The target is Sporulation initiation factor Spo0A C-terminal domain-containing protein, from Lachnospiraceae.

Target sequence: MTLEEVLMEVHYLKSYKGYPCLVSCVKRVVEDETRLCEIRKRVYLPVAEEQGIKLQNLEKNLRTVRDVFQMRGGIKMLEKHLGGKHEFFIYPRELIEALADCITNE

Starting binder sequence: NHHQQRRRRLRRYLAQAARSTARMRRRLLRSLVRRVRRSGGEESSPAGIAAGLKEVSELVAAYAKEDLEWIAEDFQ

This is the structural model for those sequences.
Amino acid sequence: MTLEEVLMEVHYLKSYKGYPCLVSCVKRVVEDETRLCEIRKRVYLPVAEEQGIKLQNLEKNLRTVRDVFQMRGGIKMLEKHLGGKHEFFIYPRELIEALADCITNE
Amino acid sequence: NHHQQRRRRLRRYLAQAARSTARMRRRLLRSLVRRVRRSGGEESSPAGIAAGLKEVSELVAAYAKEDLEWIAEDFQ
């Protein structure tokens, strides 16, 4: 299952401001999962630079993505990849980690 | 009341963070075992394994620190 297919299931559109932010973050985690251990330094900052936006704007976009996924059944869809009981996403990192796991271990 | 609700939310966050940290530790250890099994050289030596375990420990600590920083920001 591709990342695009997963995003389509929660109706997360390519026109959404957070779409390129999320895709770039997930790609970097797929390349090296240890980036999750220092996600601001090793993922968010490089992605913000790539996208031409400030780090705080990237983090705001990712919080919005998290909220959209939460509202549209993202926990149930990704439950196999969340490593235990999850009622809601606390951080965008949890969503990014689950998406990277999903497309890697399909 | 608000104080009681905030304490309950914090406990849930910390429990979820602890499970997330444990999952990351297992993932990194599994990756180390894989590398050791594939390697026929320095990485599979006792010194190489010890260095790998130290690296895993440091990454897990960094991962848990990120959780605490995010939780602190949410509770501001």

All structures and outcomes here are computed, so each verdict reflects a predicted interface and not a measured affinity.

## Step 1: positions 27 and 74

The binder changes from R to Y at position 27 and from D to L at position 74, and ranks far lower than the starting design, which remains the running best. Binder R27 forms salt bridges with target E33 and E97, whereas D74 only grazes target I90. The variant cannot be placed reliably. A bulky neutral ring may suit the acidic patch poorly, but the replacements are not tested separately.

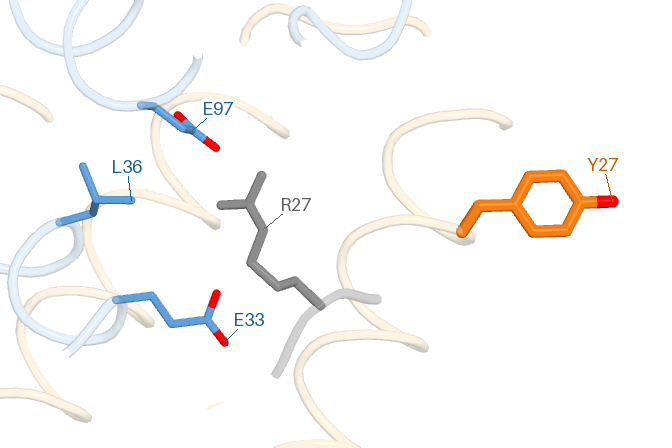
R to Y at position 27, overlaid on the earlier pose, with the old side chain gray, the new one orange and target E33, L36 and E97 blue. The close-ups each come from a single predicted structure, whose polar contacts are dashed; some don't hold up in repeat predictions, and the text doesn't count them.

## Step 2: positions 66 and 67

With E to P at position 66 and D to Q at position 67, predicted affinity increases, and both are carried forward. In the binder's second helix, position 66 trades contact with target E38 for packing and a backbone hydrogen bond with target Y91. Position 67 gives up its own backbone bond to Y91 and its salt bridge with target R93. Binder Y63 gains packing against target E97, while binder Y13 and Q16 lose theirs against target I90. Neither replacement can be credited alone.

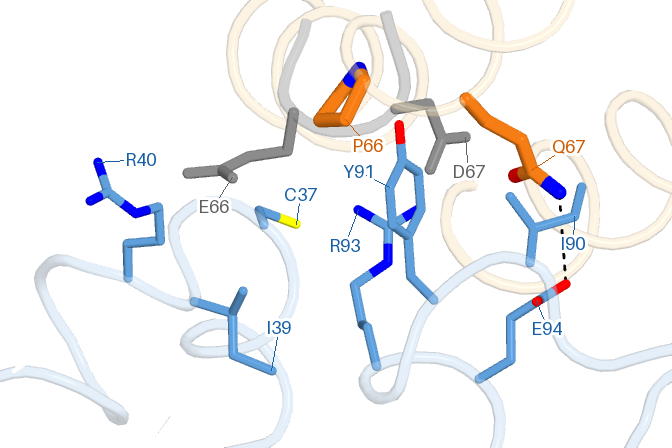
E to P at position 66 and D to Q at position 67, near target C37, Y91 and R93.

## Step 3: position 67

Q to L at position 67 makes the design much less likely to bind, by the model, and is discarded. Binder Q67 only brushes target Y91, R93 and E94, and the variant has no dependable pose. Leucine may be unwelcome among these polar groups, although such light contacts hardly explain so large a loss.

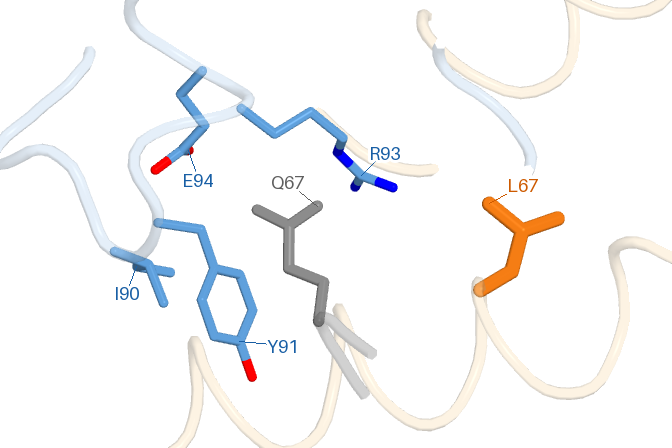
Q to L at position 67, overlaid on the earlier pose beside target Y91, R93 and E94.

## Step 4: position 66

After P to M at position 66, the modelled interface improves greatly, giving a new running best. Where proline contacts target Y91, methionine lies against target E38, I39 and R93. Its flexible, nonpolar side chain probably covers this surface better, and removing proline may also steady the helix. Elsewhere, binder Y13 and Q16 recover contact with target I90, and binder R12 shifts its packing from target E87 to F88.

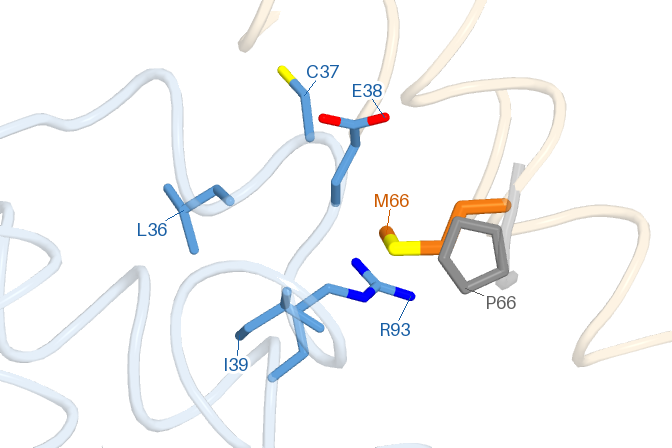
P to M at position 66 near target E38, I39 and R93, with the old binder overlaid on the new pose.

## Step 5: positions 24 and 28

Combining M to Y at position 24 with L to Q at position 28 is far inferior by the score, so neither is kept. In the first helix, binder M24 rests on target L36 and C37, and L28 on target E33. The model finds no convincing arrangement for the variant. Tyrosine may crowd the nonpolar patch, or glutamine may weaken the adjacent packing.

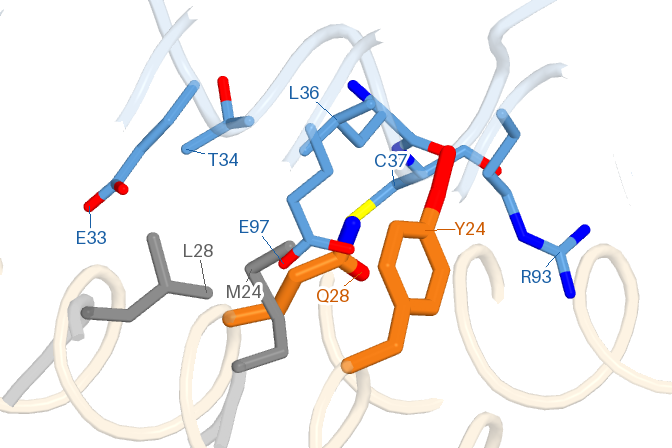
M to Y at position 24 and L to Q at position 28, with target E33, L36 and C37.

## Step 6: positions 27 and 70

R to S at position 27 and W to F at position 70 together rank higher, and both enter the running best. Binder S27 hydrogen-bonds to target E33 in place of arginine's salt bridges, which suggests that those are dispensable. Binder F70 preserves tryptophan's packing against target I39, R40 and Y91 and its backbone hydrogen bond to Y91. Binder Y13, Q16 and Y63 add packing against target Y91, E94 and E97, respectively. Smaller side chains may let the helices settle better, though the benefit could come from either replacement.

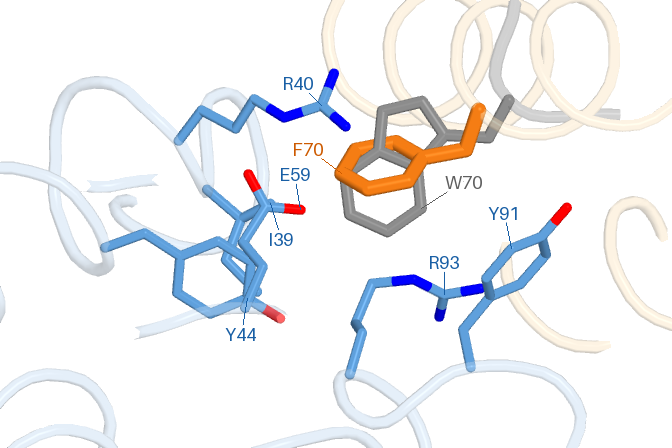
W to F at position 70, with target I39, R40 and Y91.

## Step 7: position 16

Q to K at position 16 leaves predicted affinity essentially unchanged, and the running best keeps glutamine. Binder Q16 hydrogen-bonds to target H86 and lies against H86, I90 and E94. Lysine retains the I90 contact, bonds to the backbone of target F88 and forms a salt bridge with E94. However, binder R19 loses its bond to the backbone of target K85, and binder R23 its salt bridge with target E97. The gains and losses plausibly cancel.

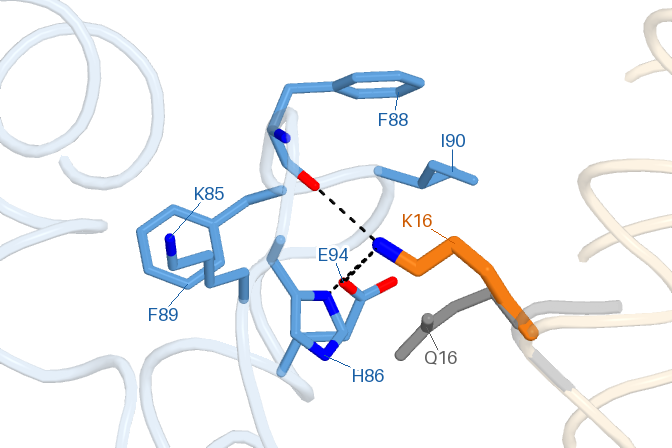
Q to K at position 16, among target H86, F88, I90 and E94.

## Step 8: positions 62 and 70

With A to V at position 62 and F to N at position 70, the modelled interface deteriorates, and the pair is dropped. Binder V62 meets target C37 more fully than alanine does. Binder N70 still holds target Y91 but no longer covers I39 and R40, and binder Q16 loses its hydrogen bond to target H86. The missing ring is a likely cause, although this step does not isolate it.

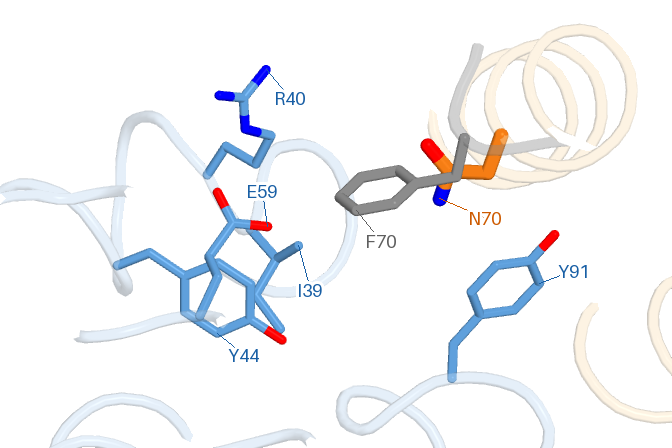
F to N at position 70, with target I39, R40 and Y91.

## Step 9: positions 13 and 16

The replacements are Y to D at position 13 and Q to W at position 16. Predicted affinity decreases sharply, leaving the running best in place. Binder Y13 normally covers target I90 and Y91, while Q16 sits against target H86, I90 and E94. No trustworthy pose emerges, perhaps because aspartate brings charge to a nonpolar surface or because tryptophan is too large.

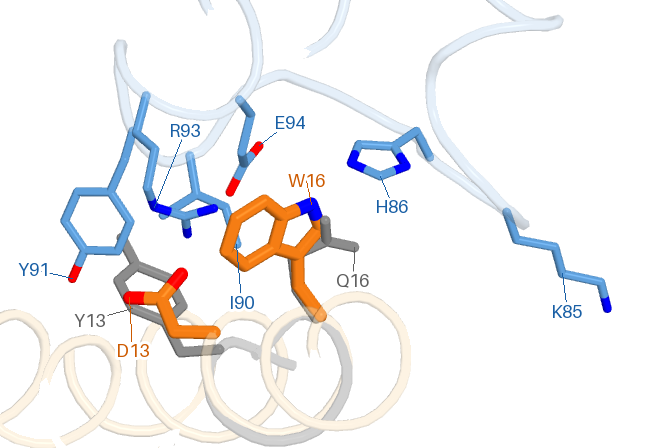
Y to D at position 13 and Q to W at position 16, overlaid on the earlier pose near target H86, I90 and Y91.

## Step 10: position 67

Q to F at position 67 ranks far lower and is not retained. In the running best, binder Q67 now both hydrogen-bonds to and leans on target R93. The phenylalanine side chain cannot supply that bond, and the variant's placement is uncertain. Together with the leucine result, this suggests that the position needs a polar group.

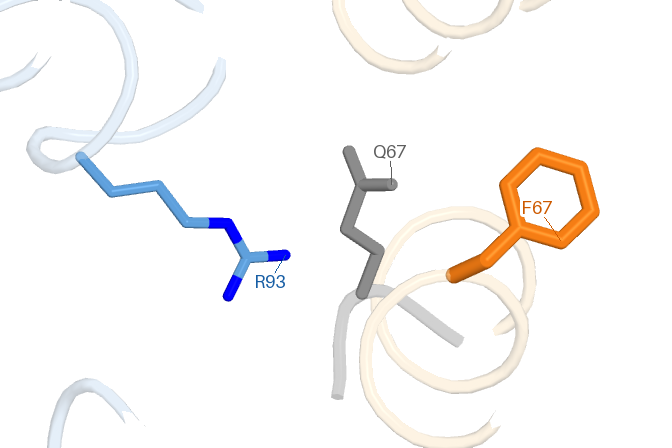
Q to F at position 67, beside target R93.

## Step 11: positions 16 and 28

A design with Q to S at position 16 and L to K at position 28 is much less likely to bind, by the model, and is set aside. It has no reliable pose. Serine may be too short to span target H86, I90 and E94, given that the longer lysine is tolerated there. Binder K28 could in principle pair with target E33, but might instead disturb the packing that leucine provides.

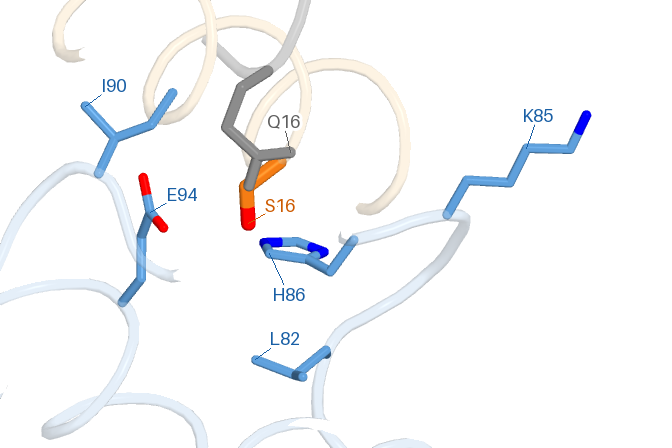
Q to S at position 16, overlaid on the earlier pose near target H86, I90 and E94.

## Step 12: positions 12 and 13

R to H at position 12, together with Y to N at position 13, is markedly inferior by the score, and the running best stands. Binder R12 lies against target F88, and Y13 against target I90 and Y91. The shorter replacements probably cover this hydrophobic stretch poorly, but without a credible pose their separate effects are unknown.

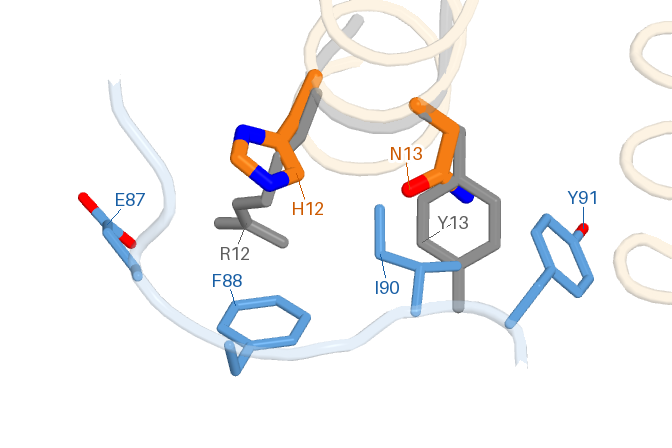
R to H at position 12 and Y to N at position 13, overlaid on the earlier pose near target F88, I90 and Y91.

## Step 13: position 70

On changing F to E at position 70, predicted affinity decreases steeply, so phenylalanine stays. Binder E70 keeps the contacts with target Y91 and gains a salt bridge with target R93, but loses the packing against I39 and R40. Asparagine loses the same packing, whereas tryptophan and phenylalanine provide it. Aromatic coverage therefore seems worth more here than an added charge pair.

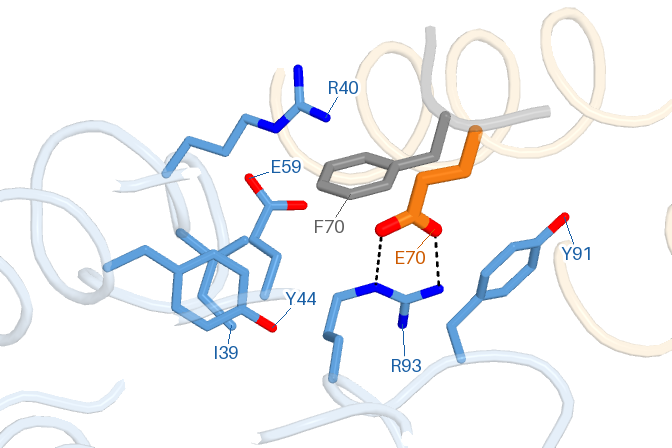
F to E at position 70, with target I39, R40, Y91 and R93.

## Step 14: positions 19 and 20

Following R to N at position 19 and S to E at position 20, the modelled interface deteriorates severely, and neither is adopted. Binder R19 hydrogen-bonds to the backbone of target K85, and S20 to target R93. The variant cannot be positioned with confidence. Asparagine may fall short of K85, while glutamate may be too large or be repelled by target E94 and E97.

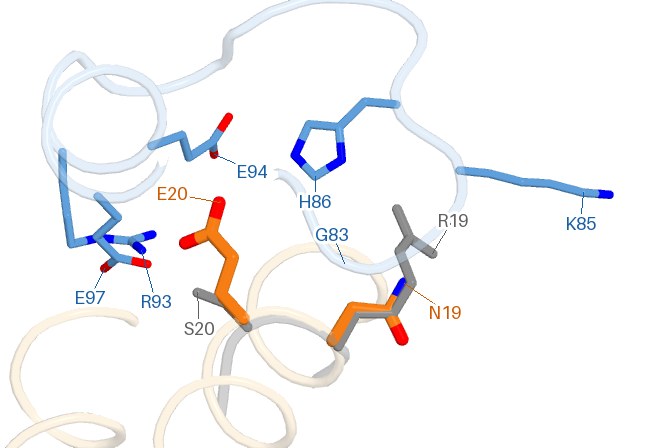
R to N at position 19 and S to E at position 20, overlaid on the earlier pose near target K85, R93, E94 and E97.

## Step 15: position 59

L to F at position 59 ranks far below the running best and is rejected. Binder L59 nestles against target T34 and C37, and the variant yields no dependable complex. Since both side chains are hydrophobic, shape is the likelier problem: a rigid ring may not fit where leucine does.

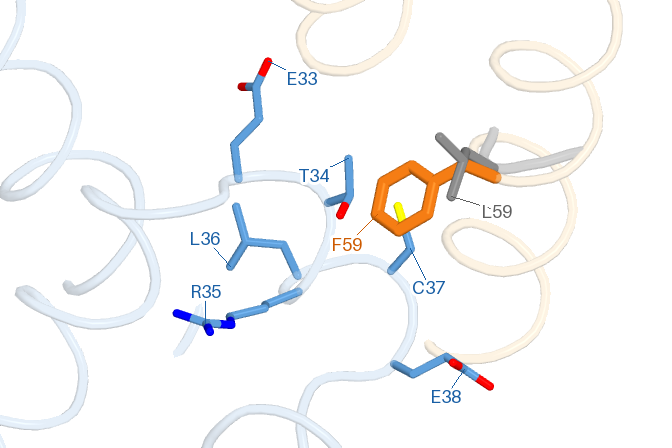
L to F at position 59, overlaid on the earlier pose near target T34 and C37.

## Step 16: positions 13 and 63

Y to V at position 13 and Y to R at position 63 make binding far less likely, by the model, so both tyrosines remain. Binder Y63 contacts target L36 and C37 and hydrogen-bonds to target R93 and E97. Arginine could lose that fit and repel R93, while V13 offers less surface to target I90 and Y91. With no reliable pose, both explanations are tentative.

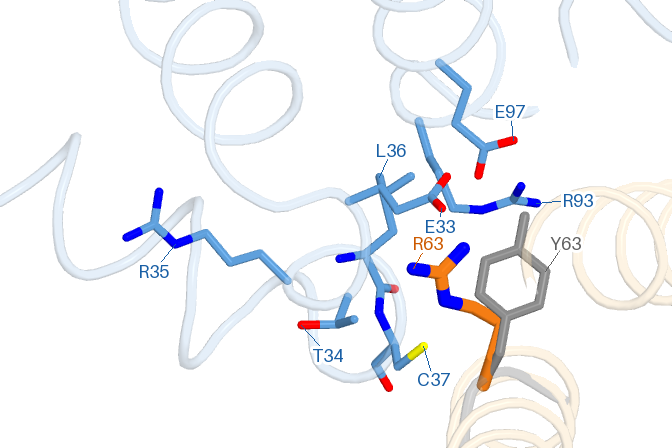
Y to R at position 63, overlaid on the earlier pose near target L36, C37, R93 and E97.

## Step 17: positions 24 and 63

When M to F at position 24 accompanies Y to R at position 63, predicted affinity decreases greatly, and the running best is unchanged. Binder M24 and Y63 both touch target L36, and the variant's placement is unresolved. Both designs with R63 fare poorly, as do both with a ring at position 24, but neither feature is tested alone.

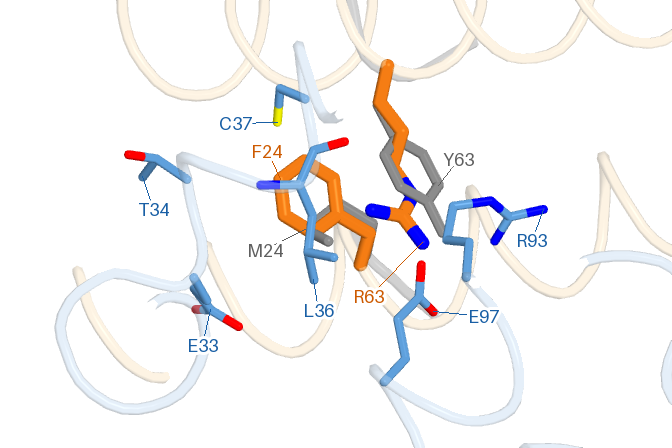
M to F at position 24 and Y to R at position 63, overlaid on the earlier pose near target L36, C37 and R93.

## Final design and target preferences

The best design overall comes from step 6 and ranks far higher than the start. It carries S27, M66, Q67 and F70.

Final binder sequence: NHHQQRRRRLRRYLAQAARSTARMRRSLLRSLVRRVRRSGGEESSPAGIAAGLKEVSELVAAYAKMQLEFIAEDFQ

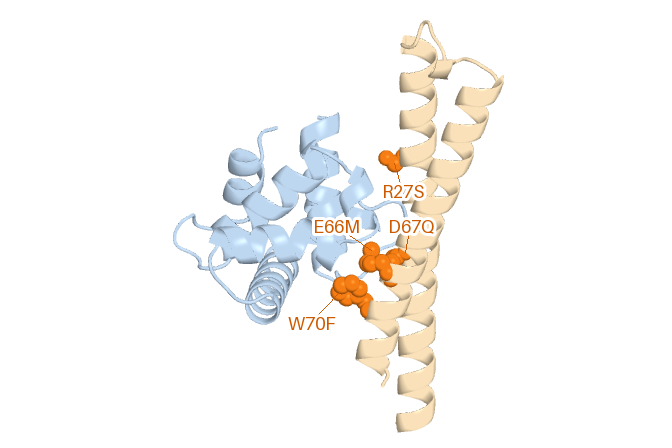
The final complex, with the target pale blue, the binder pale orange and side chains that differ from the start as orange spheres.

On the binder's second helix, the predictions favor methionine at position 66 against target I39 and R93, a polar residue at 67 beside R93, an aromatic ring at 70 over target I39, R40 and Y91, and leucine at 59 against target T34 and C37. Single replacements support each of these choices. Tyrosine at 63, which combines packing with hydrogen bonds to target R93 and E97, is supported only by paired replacements.

On the first helix, the predictions favor a long polar side chain, glutamine or lysine, at position 16 near target I90 and E94. Less directly, they support binder R12 and Y13 over target F88, I90 and Y91, binder R19 and S20 as hydrogen-bonding partners, and binder M24, S27 and L28 along target L36 and E33.

The predictions argue against hydrophobic residues at binder position 67, glutamate and probably asparagine at 70, proline in place of methionine at 66, and bulky rings at 59 and possibly at 24 and 27. Overall, they favor well-fitted nonpolar packing flanked by hydrogen bonds over a salt bridge gained at the expense of that packing.